Scientist: The binder covers a largely helical surface on a TetR family transcriptional regulator from Alphaproteobacteria, where hydrophobic and aromatic side chains lie among charged ones.

The target is: MPHMSYDVIAEHAGLTRQLIRYHYPEPDELMLDLCDMIASIYRDVLISTAGSLQGAARVDAFLDFYFDLLDGTPKPRDDKVYDAMMSLTASSPELKLRLGEQYRMIGQVLAHEFAVQYPDLDQQGAEELSWLFVCLMYGHWKMVAALGYDESHRVISRRAMDRLIRSYCAESSDGAARVKVFGRPTA

The starting binder is: MSERIKKIAKKNDLEPVLERIAENPEGKEFLKRFEENAKDDDALEKKLVAFIIFYVVFEDFSK

This is the structural model for those sequences.
Amino acid sequence: MPHMSYDVIAEHAGLTRQLIRYHYPEPDELMLDLCDMIASIYRDVLISTAGSLQGAARVDAFLDFYFDLLDGTPKPRDDKVYDAMMSLTASSPELKLRLGEQYRMIGQVLAHEFAVQYPDLDQQGAEELSWLFVCLMYGHWKMVAALGYDESHRVISRRAMDRLIRSYCAESSDGAARVKVFGRPTA
Amino acid sequence: MSERIKKIAKKNDLEPVLERIAENPEGKEFLKRFEENAKDDDALEKKLVAFIIFYVVFEDFSK
Repeated sequence: MPHMSYDVIAEHAGLTRQLIRYHYPEPDELMLDLCDMIASIYRDVLISTAGSLQGAARVDAFLDFYFDLLDGTPKPRDDKVYDAMMSLTASSPELKLRLGEQYRMIGQVLAHEFAVQYPDLDQQGAEELSWLFVCLMYGHWKMVAALGYDESHRVISRRAMDRLIRSYCAESSDGAARVKVFGRPTA
Repeated sequence: MSERIKKIAKKNDLEPVLERIAENPEGKEFLKRFEENAKDDDALEKKLVAFIIFYVVFEDFSK
């Protein structure tokens, strides 16, 4: 089982192992609290952005933020932390559920914004766009964190979202079988 | 930094790293939120420990 020892964490962070173990006897608890801290940063940005922007500018700002393209509002540099958390989900059902809920909430916010801001979209189209956005956003940062690809690729994924939105706005749903987007994860 | 956080920092020899965090506006806002939401000093200390780990990891990766 790959995990960073508390000795390594303590030396790197300038903490004592005893202090870390007192509060976090299990490494999963530490990762859950880091997960929550990062989520609160994203929540605060979304609330602030929603309060200061309207219409399509708000959708663009949300998409820009998640690709670290929003001027004045840097995306947290959490890509390596999230990569580590994703690998731990195989042995931590609680972390798996917590991360799944965070991605589901991002997807639900974006599906709502797509449906409101693009009246040519049906509900299924807005939901599919939100799933595709989450996959593109995750995939980009995974390539950066795990494989060391350059962050400049983010403009490719960001532009792909614009193309997908246009394509979905030009299409109508006709009763094809549907996947329930962001359904609750199973254990 | 509040006197409550300074007490925890002195107890654990964490004054330099917490002062660096407090110089950053985002760091200062996190410290304020942790203090407002913590039910006691032990819960606050726990959040500070996790946040220091988070901050140092991200500082290294932002170089």

Colleague: Its fourth helix supplies most of the contacts. Every structure and outcome here is computed, with nothing measured at the bench.

Scientist: Take R33->M, in binder helix 3. The arginine hydrogen-bonds to target S40 and forms a salt bridge with D44, near the like-charged R43.

Colleague: Predicted binding is much weaker, and no reliable pose emerges. Methionine cannot form that salt bridge, though this alone may not explain the drop.

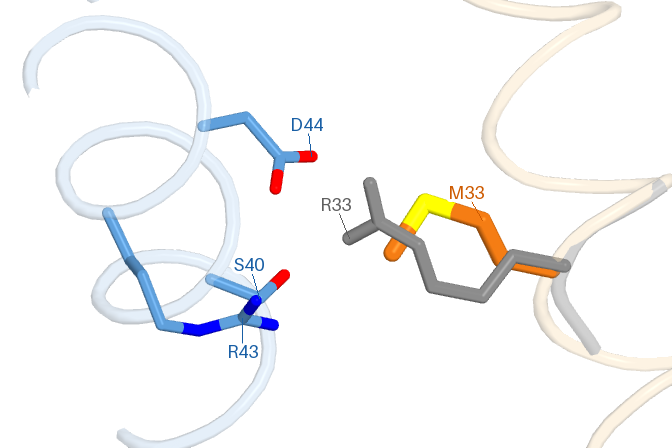
R33->M, overlaid on the parent's pose by target S40, R43 and D44, with the old side chain gray, the new orange and target residues blue. These views use one predicted model apiece and draw its polar contacts as dashes; a bond that most other predictions lack is treated as absent in the text.

Scientist: What about R33->G, removing that side chain altogether?

Colleague: Predicted binding is about the same, although glycine makes no lasting contact. The salt bridge therefore seems dispensable, and methionine's penalty remains unexplained. The parent stays.

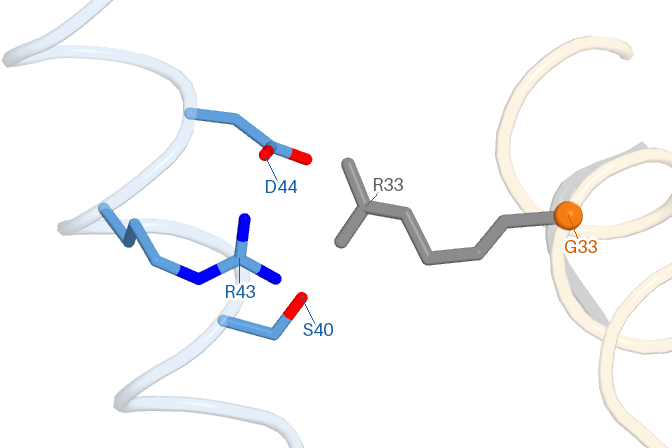
R33->G beside target S40, R43 and D44.

Scientist: Next is K46->S/F58->R, in helix 4. The lysine rests against target H23 and Y24, the phenylalanine against R77 and V81.

Colleague: This variant is expected to be a weaker binder. Serine keeps H23 and hydrogen-bonds to Y24, while arginine loses V81 and sits against target R77. Reduced packing or charge repulsion could be responsible.

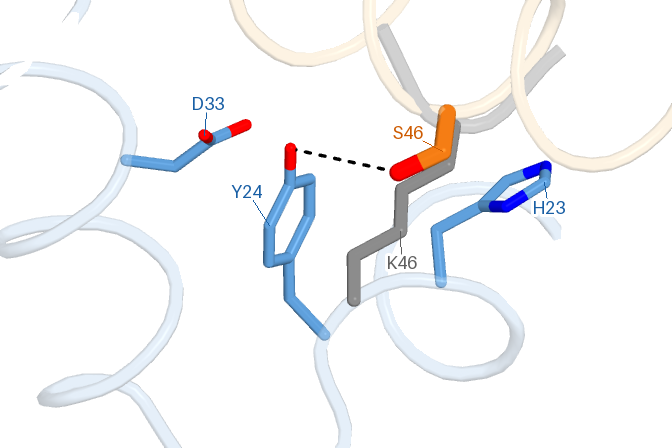
K46->S with target H23, Y24 and D33.

Scientist: And F30->Y/F51->H? These phenylalanines touch target I41 and M37, respectively.

Colleague: Predicted binding is far weaker, without a dependable pose. Both edits bring polar groups to hydrophobic partners, a plausible cost, but their effects cannot be separated.

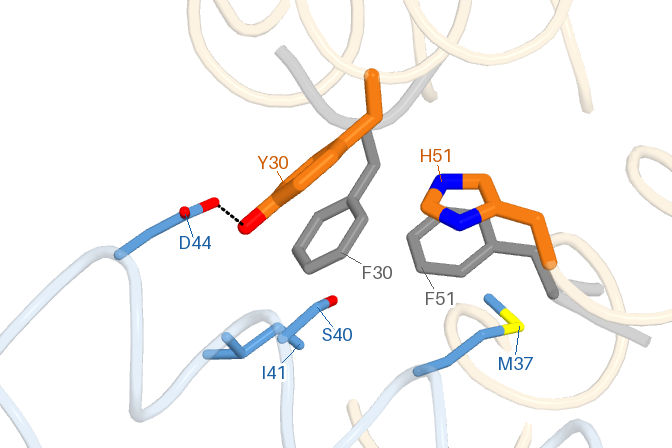
F30->Y/F51->H near target M37, S40, I41 and D44.

Scientist: How does K46->L fare alone, replacing the lysine against target H23 and Y24?

Colleague: It is expected to be a much weaker binder, and its placement is uncertain. Lysine's long, flexible chain and charged tip may suit this spot better than branched leucine.

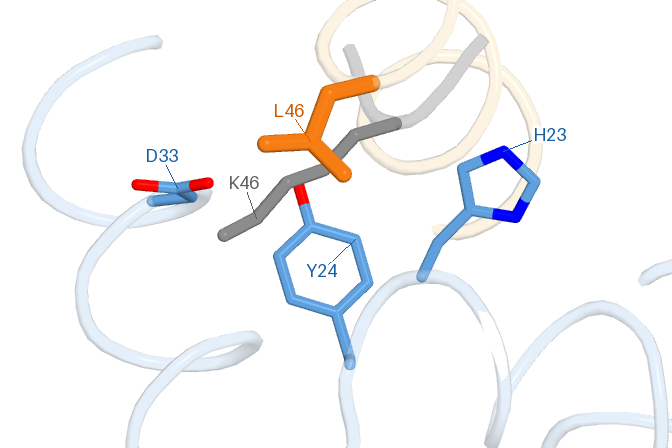
K46->L with target H23, Y24 and D33.

Scientist: Consider E45->G/I53->F. The glutamate touches target L19 and H23, hydrogen-bonding to the latter. The isoleucine nestles among I9, L15 and L30.

Colleague: Predicted binding becomes far weaker, with no trustworthy pose. Glycine removes the side-chain hydrogen bond and may loosen the helix, while phenylalanine may crowd the hydrophobic cluster.

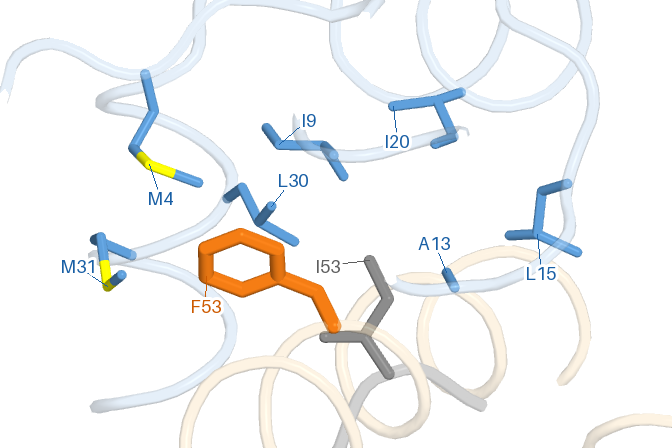
I53->F amid target I9, L15, L30 and their neighbors.

Scientist: What about F34->L/D42->K? F34, in helix 3, touches target M37. D42, in helix 4, lies against target Y22 and hydrogen-bonds to it.

Colleague: Predicted binding is weaker. Both replacements retain those contacts, and binder K46 gains a salt bridge to target D33, but binder E45 loses its hydrogen bond to H23. That loss may contribute.

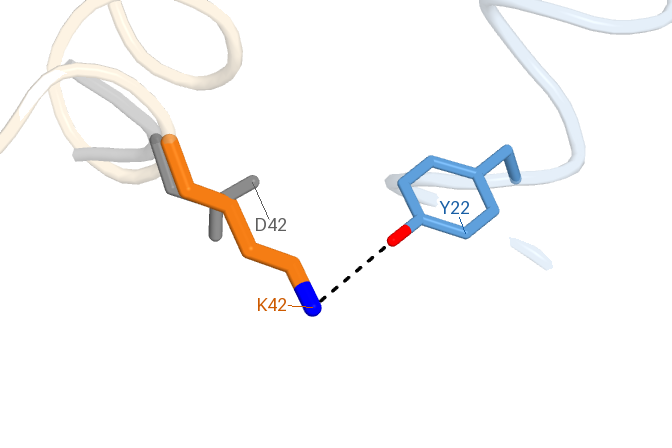
D42->K by target Y22, with the old binder overlaid on the new pose.

Scientist: Then D42->S/I53->E, changing the partner of target Y22 and the isoleucine among I9, L15 and L30?

Colleague: We get a variant expected to be a far weaker binder, with no convincing pose. Burying glutamate among hydrocarbons is the likely cost, though serine may share the blame.

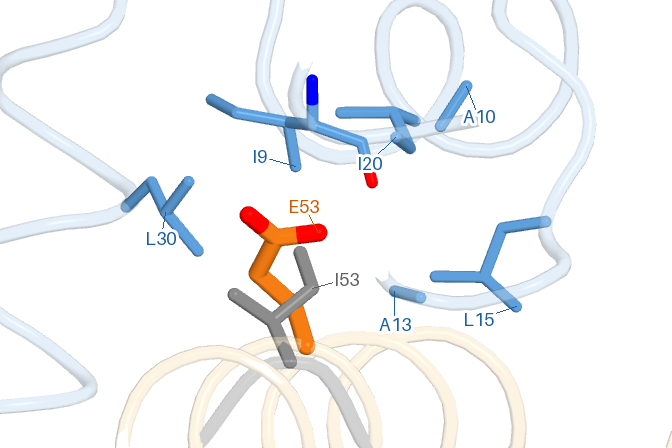
I53->E, overlaid on the parent's pose among target residues including I9, L15 and L30.

Scientist: K46->I/I53->V alters the residue against target H23 and Y24, along with that same isoleucine.

Colleague: Again predicted binding is much weaker, and the pose is unresolved. Isoleucine may repeat leucine's problem at binder position 46, and valine may underfill the cluster. Neither is tested alone.

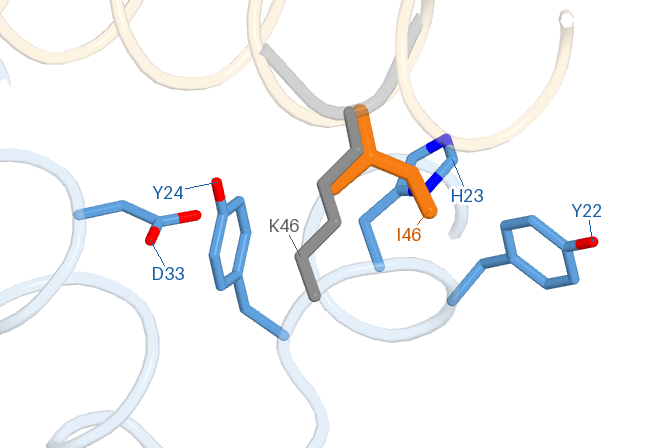
K46->I, overlaid on the parent's pose near target Y22, H23, Y24 and D33.

Scientist: Over in helix 2, what does L14->I do? The leucine contacts target L15.

Colleague: It leaves predicted binding essentially unchanged. Isoleucine only grazes target G14 and L15, suggesting that close packing here matters little. The edit is not kept.

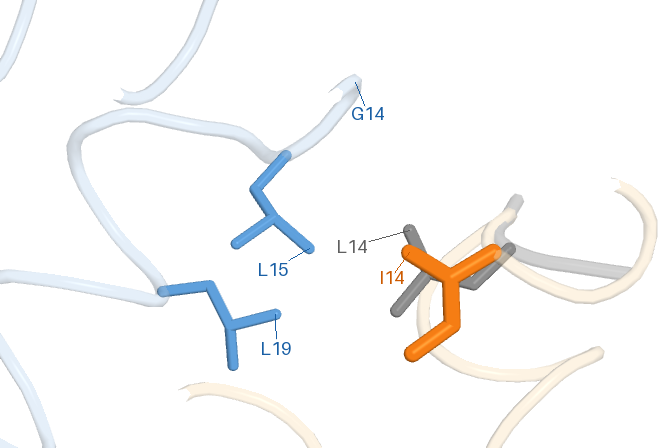
L14->I near target G14, L15 and L19.

Scientist: Now E45->V/V49->L. The glutamate contacts target L19 and H23, and the valine meets L19, I20 and Y24.

Colleague: Predicted binding is far weaker. The pose shifts: V45 touches H23 without a hydrogen bond, L49 meets L19 and H23 but misses I20 and Y24, and the polar links to target Y22 and D44 disappear. The larger leucine may displace a helix that has lost a polar anchor.

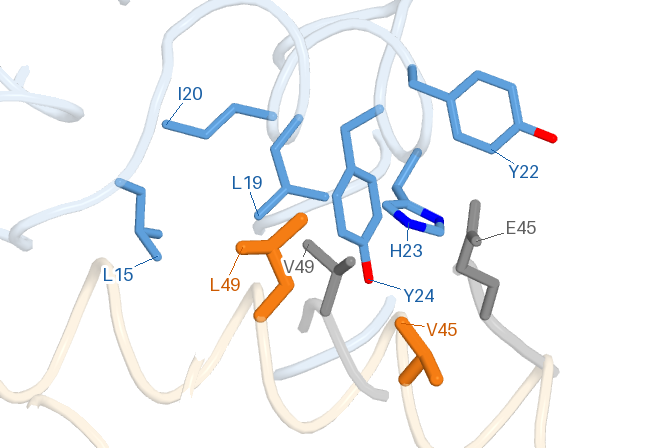
E45->V/V49->L beside target L19, I20, H23, Y24 and their neighbors.

Scientist: And E45->A/I52->F? That changes the partner of target H23 and L19 again, plus an isoleucine touching L15.

Colleague: The pair is expected to be a much weaker binder. Alanine only brushes H23. Phenylalanine reaches target A13 and L15, but binder N12 and L14 lose hold of target L19 and L15. The missing hydrogen bond or the added bulk could explain it.

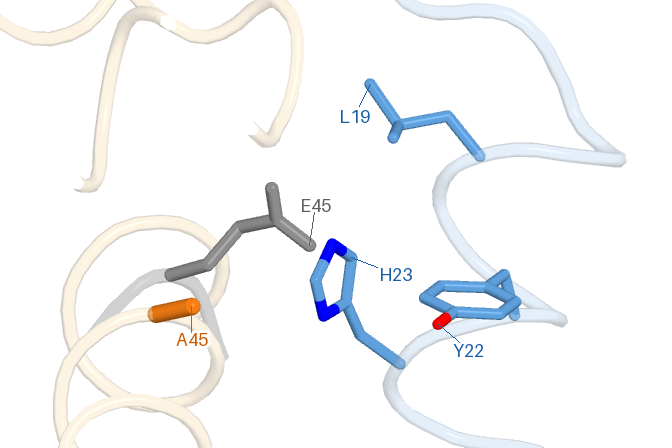
E45->A with target L19, Y22 and H23.

Scientist: What of L14->I/D40->N? The leucine touches target L15, while the loop aspartate has no consistent partner.

Colleague: Predicted binding hardly changes, so the parent stands. Isoleucine contacts L15, and asparagine stays free. The R33 salt bridge and D42 hydrogen bond vanish, perhaps offset by new contacts, including a hydrogen bond from binder N37 to target D44.

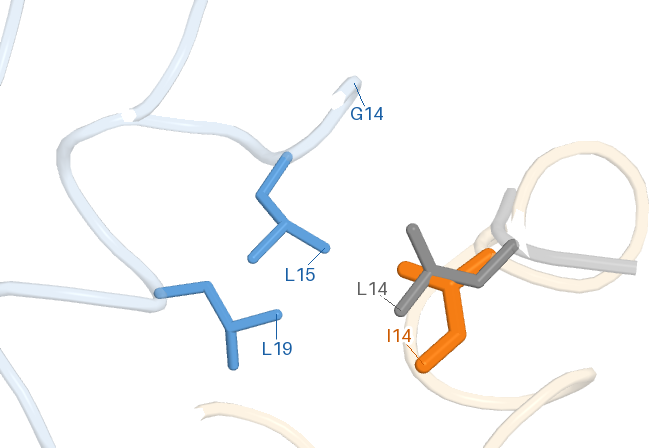
L14->I alongside target G14, L15 and L19.

Scientist: Back in helix 4, F54->L replaces a ring lying against target I38 and I41.

Colleague: This one is expected to be a stronger binder, and it becomes the parent. Leucine contacts target L34, M37 and I38. Binder F30 also reaches target S40, and F61 gains a backbone hydrogen bond to R77. A smaller hydrophobic side chain may let the helix settle more comfortably.

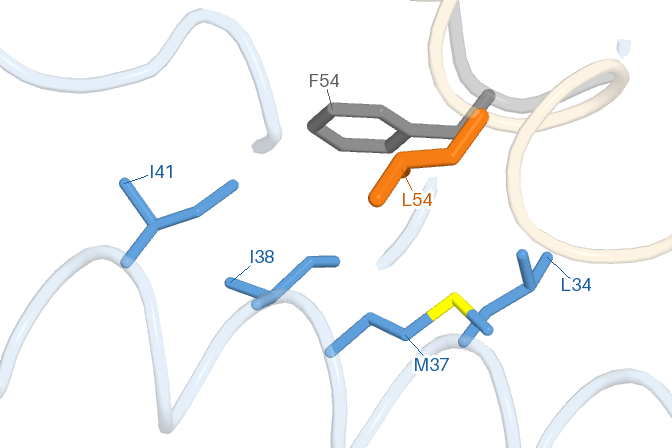
F54->L among target L34, M37, I38 and I41.

Scientist: On that parent, what about V57->Y/F61->M? The valine skims target V81. The phenylalanine touches R77 and K80 and makes that backbone hydrogen bond.

Colleague: Predicted binding is stronger, and both edits carry forward. Tyrosine sits against V81, while methionine keeps only the packing against R77. Binder L54 loses target L34 and M37. Tyrosine's longer reach may fill a gap, but neither edit can be credited alone.

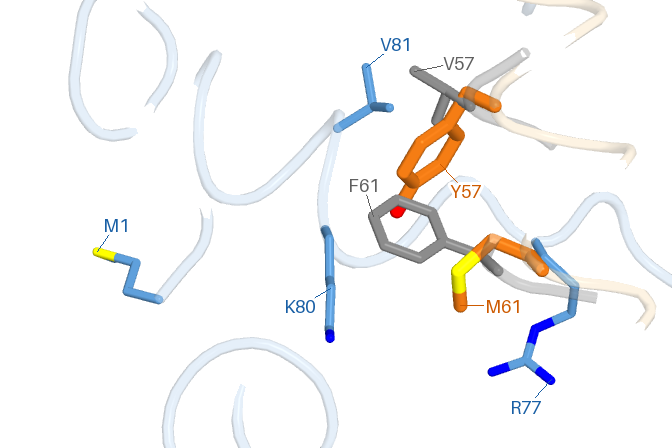
V57->Y/F61->M near target M1, R77, K80 and V81.

Scientist: And R33->K, where the parent's arginine forms a salt bridge with target D44?

Colleague: Here predicted binding is weaker. Lysine preserves the bridge, and binder F58 and M61 gain contacts with target I41 and K80, so the contacts don't account for the decline.

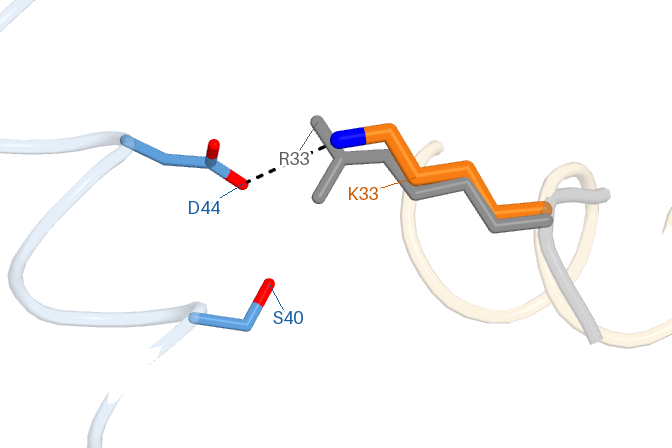
R33->K beside target S40 and D44.

Scientist: What happens with E45->F? The glutamate lies against target H23 and hydrogen-bonds to it.

Colleague: The variant is expected to be a far weaker binder, with no settled pose. Phenylalanine is bulky and cannot make that hydrogen bond. Every variant replacing this glutamate fares poorly, suggesting that the polar contact matters.

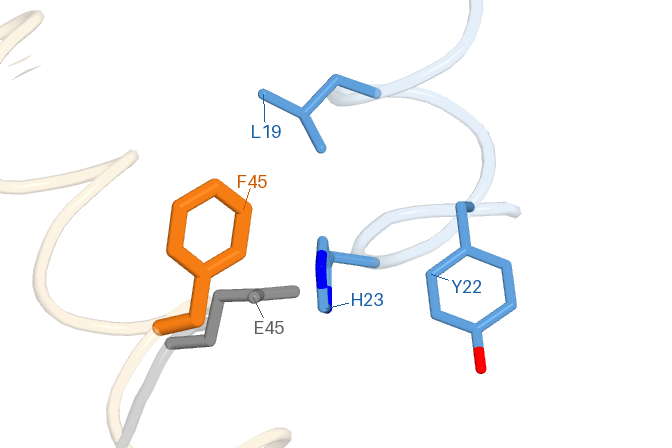
E45->F near target L19, Y22 and H23.

Scientist: Which design comes out best overall?

Colleague: The one carrying F54->L/V57->Y/F61->M. Its interface is modelled with confidence, and its predicted binding is much stronger than the starting design's.

Its sequence is: MSERIKKIAKKNDLEPVLERIAENPEGKEFLKRFEENAKDDDALEKKLVAFIILYVYFEDMSK

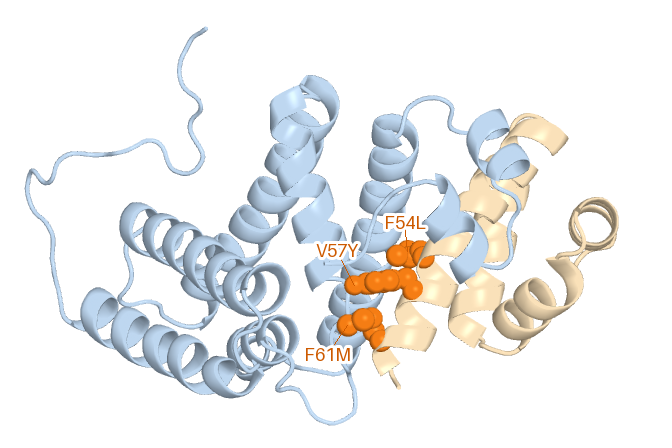
The final complex, with the target pale blue, the binder pale orange and the side chains that differ from the start as orange spheres.

Scientist: So what does this target want from a binder?

Colleague: The predictions favor a helix with well-fitted hydrophobic side chains: binder V49 against target L19 and I20, I53 among I9, L15, I20 and L30, and leucine at 54 against I38. Binder F30, F34 and F51 cover target I41 and M37, while Y57 and M61 together suit the patch at V81 and R77.

Around target H23 and Y24, they favor long, charged side chains, namely binder E45 and K46. Binder position 14 tolerates isoleucine, and position 33 accepts arginine or glycine, though methionine and lysine fare worse.

The predictions most clearly disfavor hydrophobic replacements at binder positions 45 and 46. More tentatively, since the evidence comes from paired edits, avoid charge or a size change at 53, extra bulk at 49 and 52, and polar groups at 30 and 51.